Side-chain changes in a nanobody against a Bacillales ABM domain-containing protein

The target is an ABM domain-containing protein from Bacillales, possibly a single domain of it: MSQFSLFGKFTVEEENRDLLADILLEAAESMKEQEACEVYIVSVSESEADAVYVYETWRDEEAHQASLSLEVTQKLISRAKPIITGMERIQSLKTLGGKGV

The starting nanobody, numbered sequentially along the chain: QVQLQESGGGLVQTGGSLRLSCKASGRTSSINVMAWSRQAPGKQREFVASIITKSDRTYYSGSVKGRFTVSRDNAKETVYLQMNDLKPEDSAVYYCAAIRVSPNGNPFDSEYYWGRGTQVTVSS

Predicted starting complex, target first:
Amino acid sequence: MSQFSLFGKFTVEEENRDLLADILLEAAESMKEQEACEVYIVSVSESEADAVYVYETWRDEEAHQASLSLEVTQKLISRAKPIITGMERIQSLKTLGGKGV
Amino acid sequence: QVQLQESGGGLVQTGGSLRLSCKASGRTSSINVMAWSRQAPGKQREFVASIITKSDRTYYSGSVKGRFTVSRDNAKETVYLQMNDLKPEDSAVYYCAAIRVSPNGNPFDSEYYWGRGTQVTVSS
């Protein structure tokens, strides 16, 4: 059964990148309790001091939509939204498989 | 744009049942998720149950799974929470929520709508 993956980029003022990364890592830790979330990875690039990237894999798109009702998701949004200067969904993906999934 | 009205709360004995209703009105055709949350005095609000409007697929917190059932009547835009085998720990204000994901699918642009809540009190 194929899975639903998302790759996104958040931009922030440089002074807030570590704060945003920490907020997202807290959300990632909470996702360990969510069986429908298979992958939740937070990354930064040495070439971009104002960006944080997130890669997520969910059982399917509906499972990702349902996660919006969780308190952890609402808390993530409320803490991150005030410091984010931009957000881009780089790609929505059908995950066919691979090592680590 | 979306108004939610909960009903059906009240006082019930341990082991009893209640059925909560949430009627949605306004611009409801693009709502993706309907959900129930609850908040007891002095505690954080917590997720209870949700239903995906397109597929009627349901999700439950571990504390209510097997005892509570969420369902909907999409013809009337009403979501129900059937609560069986109630315990004193289930006492709380129960809130209905509706979530619209933006056309771009961005969760940070999601619109959350909340009802005013209905009190459920479970006595021993």

Nothing here is measured; every structure and outcome is a computed prediction.

The first trial is P107I in the nanobody's CDR3, where the proline only grazes target L68, I77 and R89. The change is predicted to strengthen binding, and this design becomes the current lead. Isoleucine settles against L68 and I77, so the gain probably comes from covering hydrophobic helix surface more fully, though releasing proline's backbone constraint may also help.

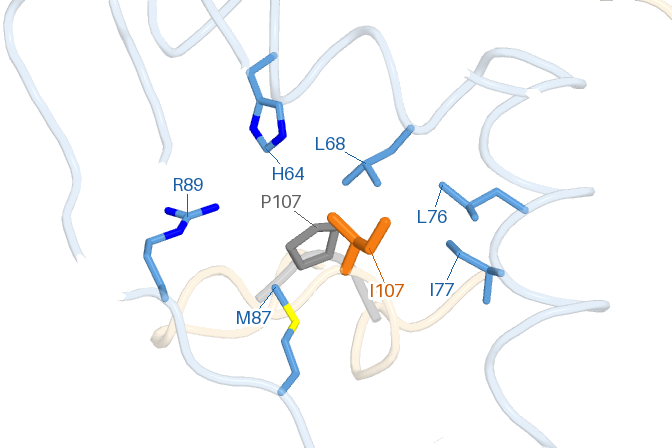
P107I among target H64, L68, L76, I77, M87 and R89, with the old side chain gray, the new one orange and target residues blue. Only one of the repeated predictions is pictured each time, with dashes for its possible hydrogen bonds; the text counts only contacts that most of the models share.

Next comes V33L in CDR1, where the valine rests against target Q65. The ranking is essentially unchanged, and valine stays. Leucine leaves Q65 for target A66, L68 and S69, which looks like an even trade of one small patch for another.

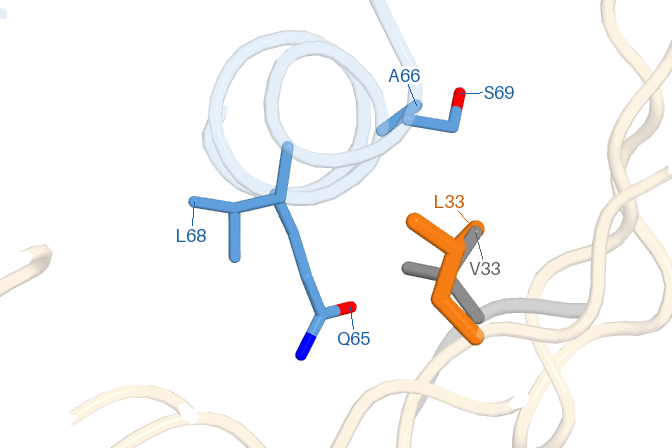
V33L beside target Q65, A66, L68 and S69.

F108V+Y112R replaces two CDR3 aromatics. F108 sits among target F10, I77, A80, K81, I84 and M87, with a backbone hydrogen bond to K81. Y112 lies against target L68, Q74 and I77 and hydrogen-bonds to the L68 backbone. The pair ranks far lower and is dropped. Both hydrogen bonds survive, and binder S37 gains one to target E71, but valine packs only against I84 and M87, and arginine loses the tyrosine's packing. Lost nonpolar contact is the likely cost, though it cannot be divided between the changes.

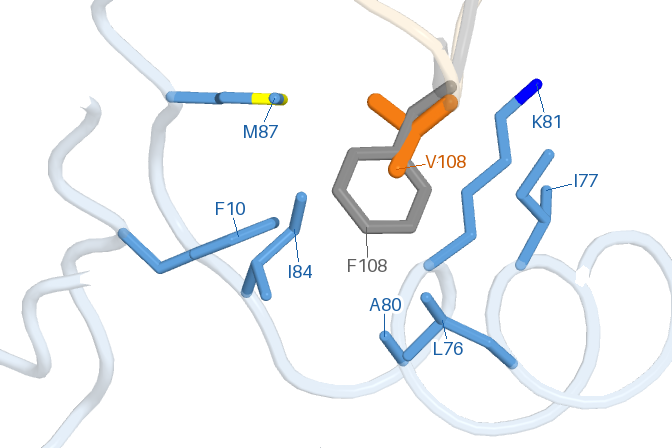
F108V with target F10, L76, I77, A80, K81, I84 and M87.

In CDR2, I52F+Y59A alters an isoleucine that touches target E62 and A66, and a tyrosine that covers target A63 and A66 and hydrogen-bonds to the A63 backbone. This is predicted to weaken binding greatly, so the current lead stands. The nanobody can no longer be placed reliably, leaving no new contacts to interpret. Crowding at 52 or lost support at 59 would only be guesses.

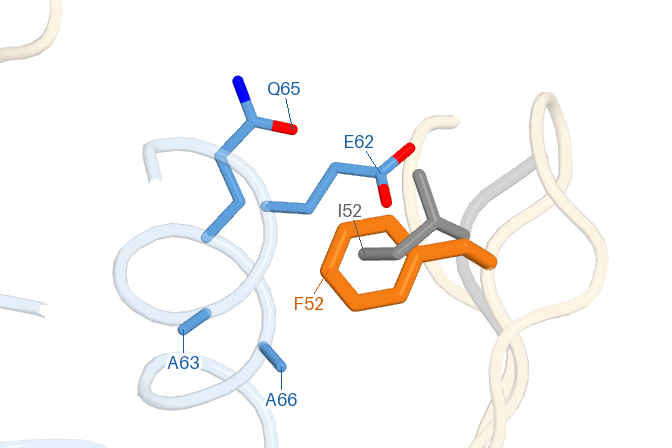
I52F near target E62, A63, Q65 and A66.

I99T+Y112W returns to CDR3, where I99 contacts target L68 and S69, and Y112 holds target L68, Q74 and I77. The design ranks far lower and is discarded. Again the modelled pose is too uncertain to read. Threonine is smaller and more polar than isoleucine, and tryptophan lacks tyrosine's hydroxyl, so either could be responsible.

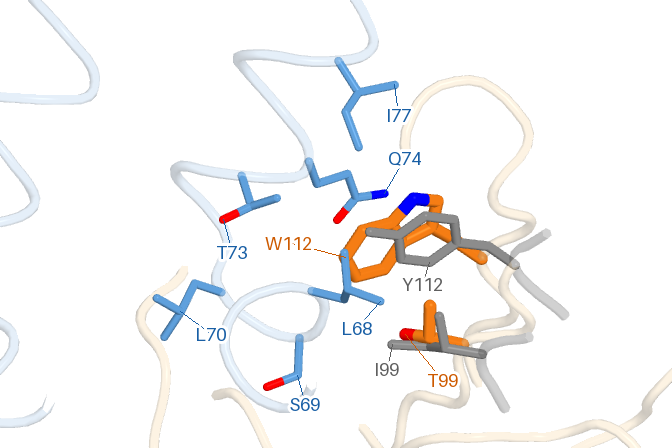
I99T+Y112W with target L68, S69, L70, T73, Q74 and I77.

I99L changes only the branching of the side chain that meets target L68 and S69. It is predicted to weaken binding and is not kept. Leucine retains L68 alone. Binder S37 gains a hydrogen bond to target E71, but binder G105, Y112 and W114 lose contacts with target R89, I77 and Q74, respectively. Isoleucine's shape may help seat the whole loop.

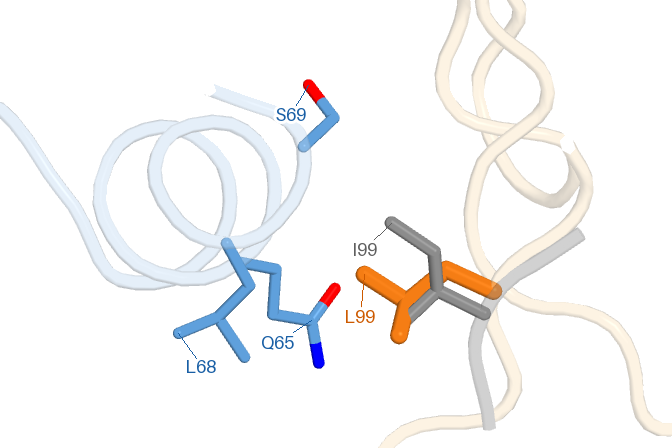
I99L beside target Q65, L68 and S69.

S55L replaces a CDR2 serine that hydrogen-bonds to target E62. It ranks lower, so serine remains. Leucine leans on E62 but offers its carboxylate no polar partner. Binder R57 also loses its salt bridge to E62, binder Y59 its bond to target A63, and binder W114 its contact with target Q74. This acidic patch seems better served by a small hydrogen-bond donor.

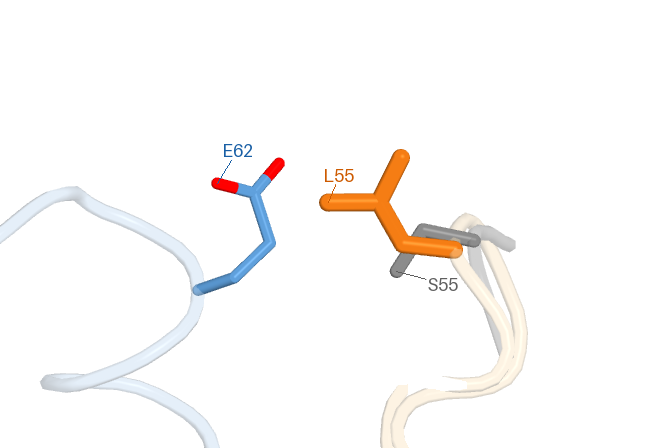
S55L next to target E62.

With N106M, the trial concerns a CDR3 asparagine lying against target M87. Predicted binding is about the same, and the current lead is retained. Methionine spreads over target F10, M87, E88 and R89, while binder G105 loses its backbone hydrogen bond to R89. The added packing and the lost bond may cancel.

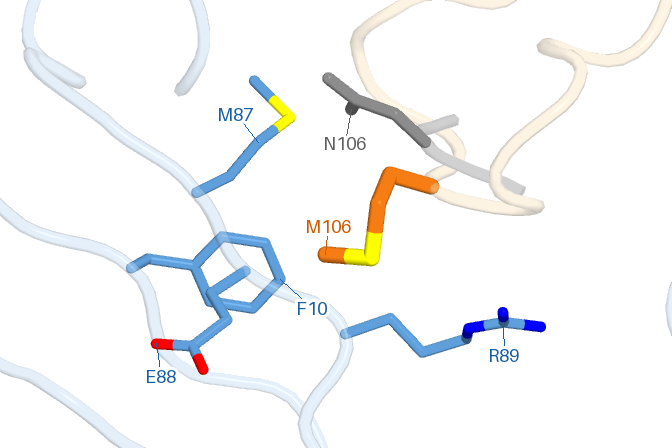
N106M with target F10, M87, E88 and R89.

I107E+F108M changes neighbors in CDR3: the isoleucine on target L68 and I77, and the phenylalanine in the hydrophobic pocket around target F10 and I84. The result ranks level with the current lead and is not adopted. Glutamate forms a salt bridge with target R89 but sits near the like charge of target E56. Methionine fills much the same pocket, adding L76 and keeping the K81 hydrogen bond without the K81 packing. The salt bridge may offset lost packing, although the separate effects are unknown.

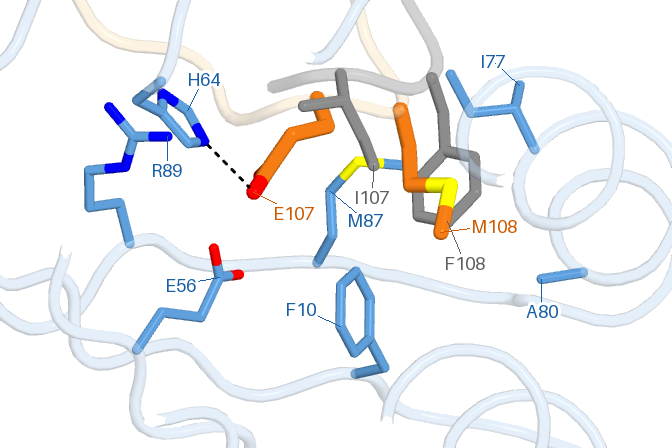
I107E+F108M among target F10, E56, H64, I77, A80, M87 and R89.

V33I+Y112L pairs the CDR1 valine on target Q65 with the CDR3 tyrosine on target L68, Q74 and I77. Together the changes are predicted to weaken binding, and neither is kept. Isoleucine still touches Q65, whereas leucine reaches only Q74 and cannot hydrogen-bond to L68. Binder I52 and W114 also lose contacts, while binder S37 gains one. Removing the tyrosine is the more plausible cause, but it is not isolated here.

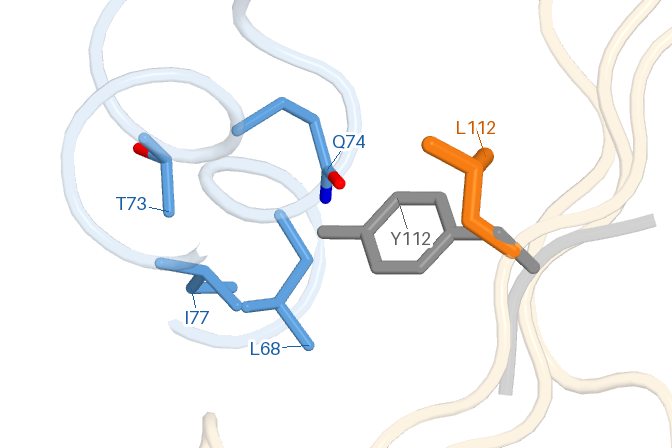
Y112L with target L68, T73, Q74 and I77.

Y59Q+V101M replaces the CDR2 tyrosine on target A63 and A66 and a CDR3 valine on target L68. The design ranks higher, and both changes enter the current lead. Glutamine gives up the A63 hydrogen bond and merely brushes A66, but methionine extends along target H64, Q65 and L68. Binder I52 now reaches target Q65, binder I107 reaches target L76, and binder N104 makes a backbone hydrogen bond to target R89. The longer, flexible methionine may supply the gain, or the smaller residue at 59 may let the nanobody settle differently.

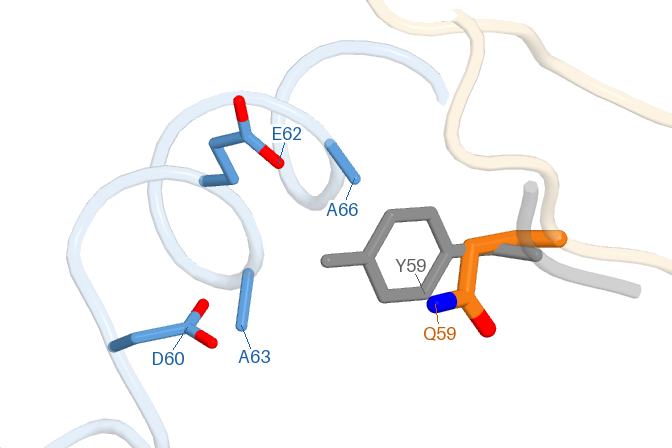
Y59Q near target D60, E62, A63 and A66.

I52L+F108M involves the CDR2 isoleucine, now on target E62, Q65 and A66, and the phenylalanine in the target's F10 pocket. It ranks lower and is set aside. Leucine loses Q65 and methionine loses the packing against target K81. Binder M101 and I107 slip off target H64 and L76, and framework E46 loses a backbone hydrogen bond to target E71. The fit appears to loosen broadly, with neither change clearly to blame.

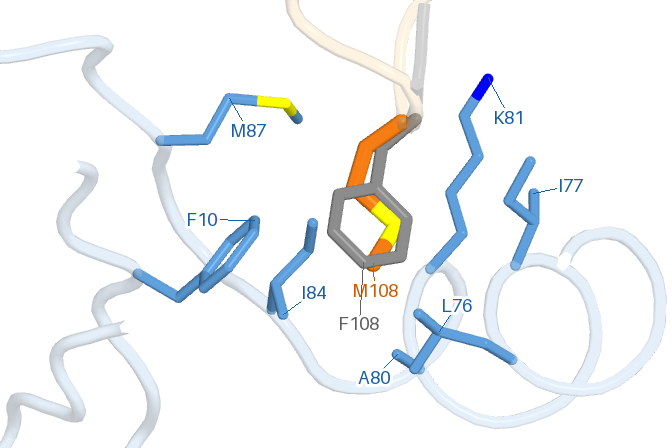
F108M with target F10, L76, I77, A80, K81, I84 and M87.

G105A+S110V enlarges two small CDR3 residues, a glycine whose backbone hydrogen-bonds to target R89 and a serine that skims target L68. The combination is predicted to weaken binding, leaving the current lead in place. Alanine keeps the bond and valine meets L68. However, binder M101 loses target Q65, binder N104 loses its R89 bond, and binder I107 shifts from target L76 to T73. The added bulk may nudge the loop out of position.

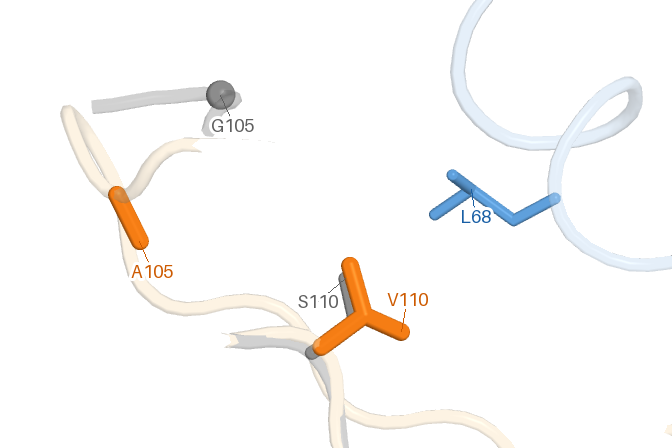
G105A+S110V beside target L68, with the old binder laid onto the new pose.

In N104Y+D109H, also in CDR3, the asparagine has a backbone hydrogen bond to target R89 and the aspartate scarcely reaches target M87. This trial ranks lower and is not carried forward. Tyrosine keeps the backbone bond without adding packing, and histidine rests on M87. Binder G105 loses its own R89 bond and binder W114 loses target Q74, which may outweigh the new contact.

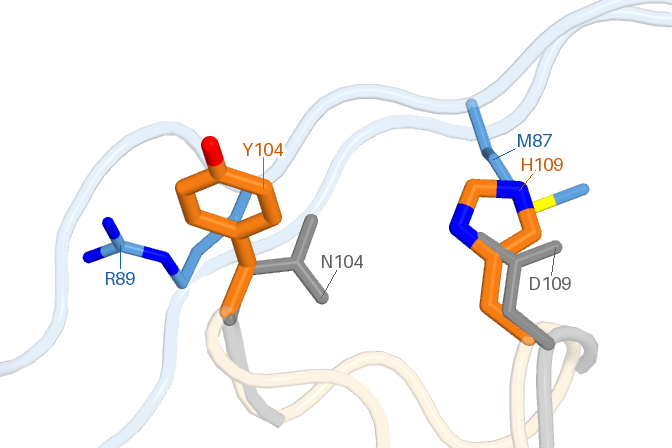
N104Y+D109H with target M87 and R89.

G105R+I107P replaces the glycine bonded to target R89 and restores proline where isoleucine touches target L68, L76 and I77. The pair is predicted to weaken binding and is dropped. Arginine keeps the backbone bond, reaches target F4 and L6 and forms a salt bridge with target E61. Proline loses L76, and framework E46 loses its bond to target E71. Given the first trial, the proline is a likely cost, and it could mask any benefit from arginine.

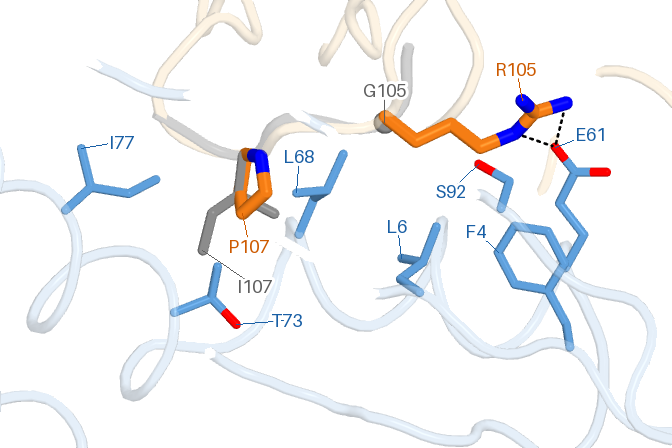
G105R+I107P among target F4, L6, E61, L68, T73, I77 and S92.

F108W enlarges the CDR3 ring enclosed by target F10, L76, I77, A80, K81, I84 and M87. It ranks far lower, and phenylalanine stays. Tryptophan keeps nearly all those contacts, losing only the K81 packing. Binder V33, E46 and M101 lose target Q65, E71 and H64, while binder S50 gains a hydrogen bond to target S69. The bigger ring may displace the nanobody, though the contacts alone hardly explain so large a drop.

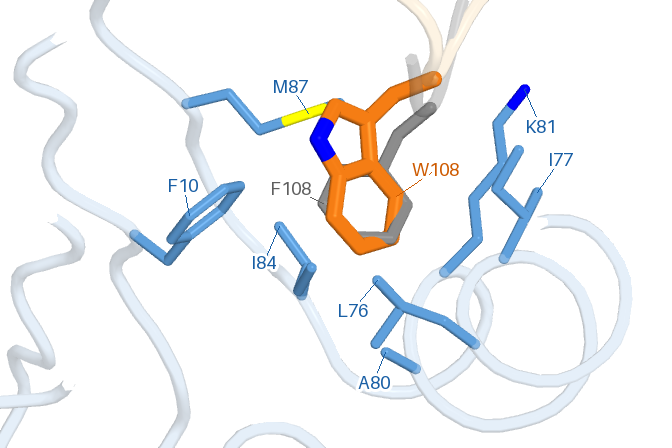
F108W with target F10, L76, I77, A80, K81, I84 and M87.

G105Y puts an aromatic side chain on the CDR3 glycine that meets target R89 through its backbone. The change is predicted to strengthen binding and joins the current lead. Tyrosine preserves that bond, lies against target F4, L6, E61, H64 and S92, and hydrogen-bonds to E61. Binder E46, M101 and F108 give up contacts with target E71, Q65 and M87. Those losses are probably repaid because a ring with a polar tip suits a patch that mixes hydrophobic strand residues with a carboxylate.

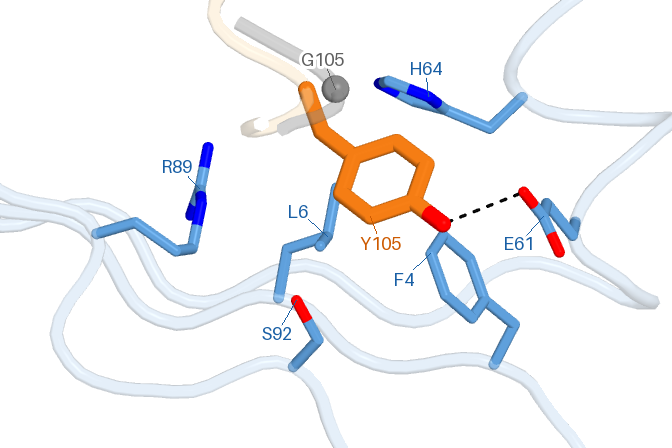
G105Y among target F4, L6, E61, H64, R89 and S92.

The best design overall is P107I+Y59Q+V101M+G105Y. It ranks far higher than the start, and its interface is predicted with confidence.

Its sequence: QVQLQESGGGLVQTGGSLRLSCKASGRTSSINVMAWSRQAPGKQREFVASIITKSDRTQYSGSVKGRFTVSRDNAKETVYLQMNDLKPEDSAVYYCAAIRMSPNYNIFDSEYYWGRGTQVTVSS

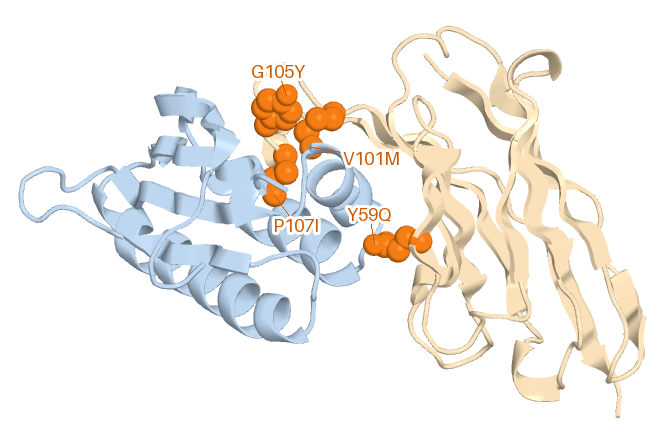
The whole final complex, target pale blue and binder pale orange, with side chains that differ from the start as orange spheres.

Against this target, the predictions favor a CDR3 that covers the hydrophobic helix surface around target L68, L76 and I77 and reaches onto the nearby strands. They favor phenylalanine at binder 108 for the pocket by target F10, isoleucine over leucine at 99, and tyrosine at 105 for target F4, L6 and E61. Isoleucine is preferred to proline at 107, although glutamate is tolerated there alongside F108M. Methionine at 101, glutamine at 59 and tyrosine at 112 also belong to the favored design, on evidence from paired changes only. In CDR2, the modelled preference is for polar partners, with binder S55 and R57 meeting the acidic patch of target D60 and E62.

The predictions argue against tryptophan at 108, leucine at 55, and removing the rings at 108 and 112 together. Extra packing tends not to pay when it costs the loop's backbone hydrogen bonds to target R89. Larger side chains fare best where they reach uncovered surface and leave those bonds intact.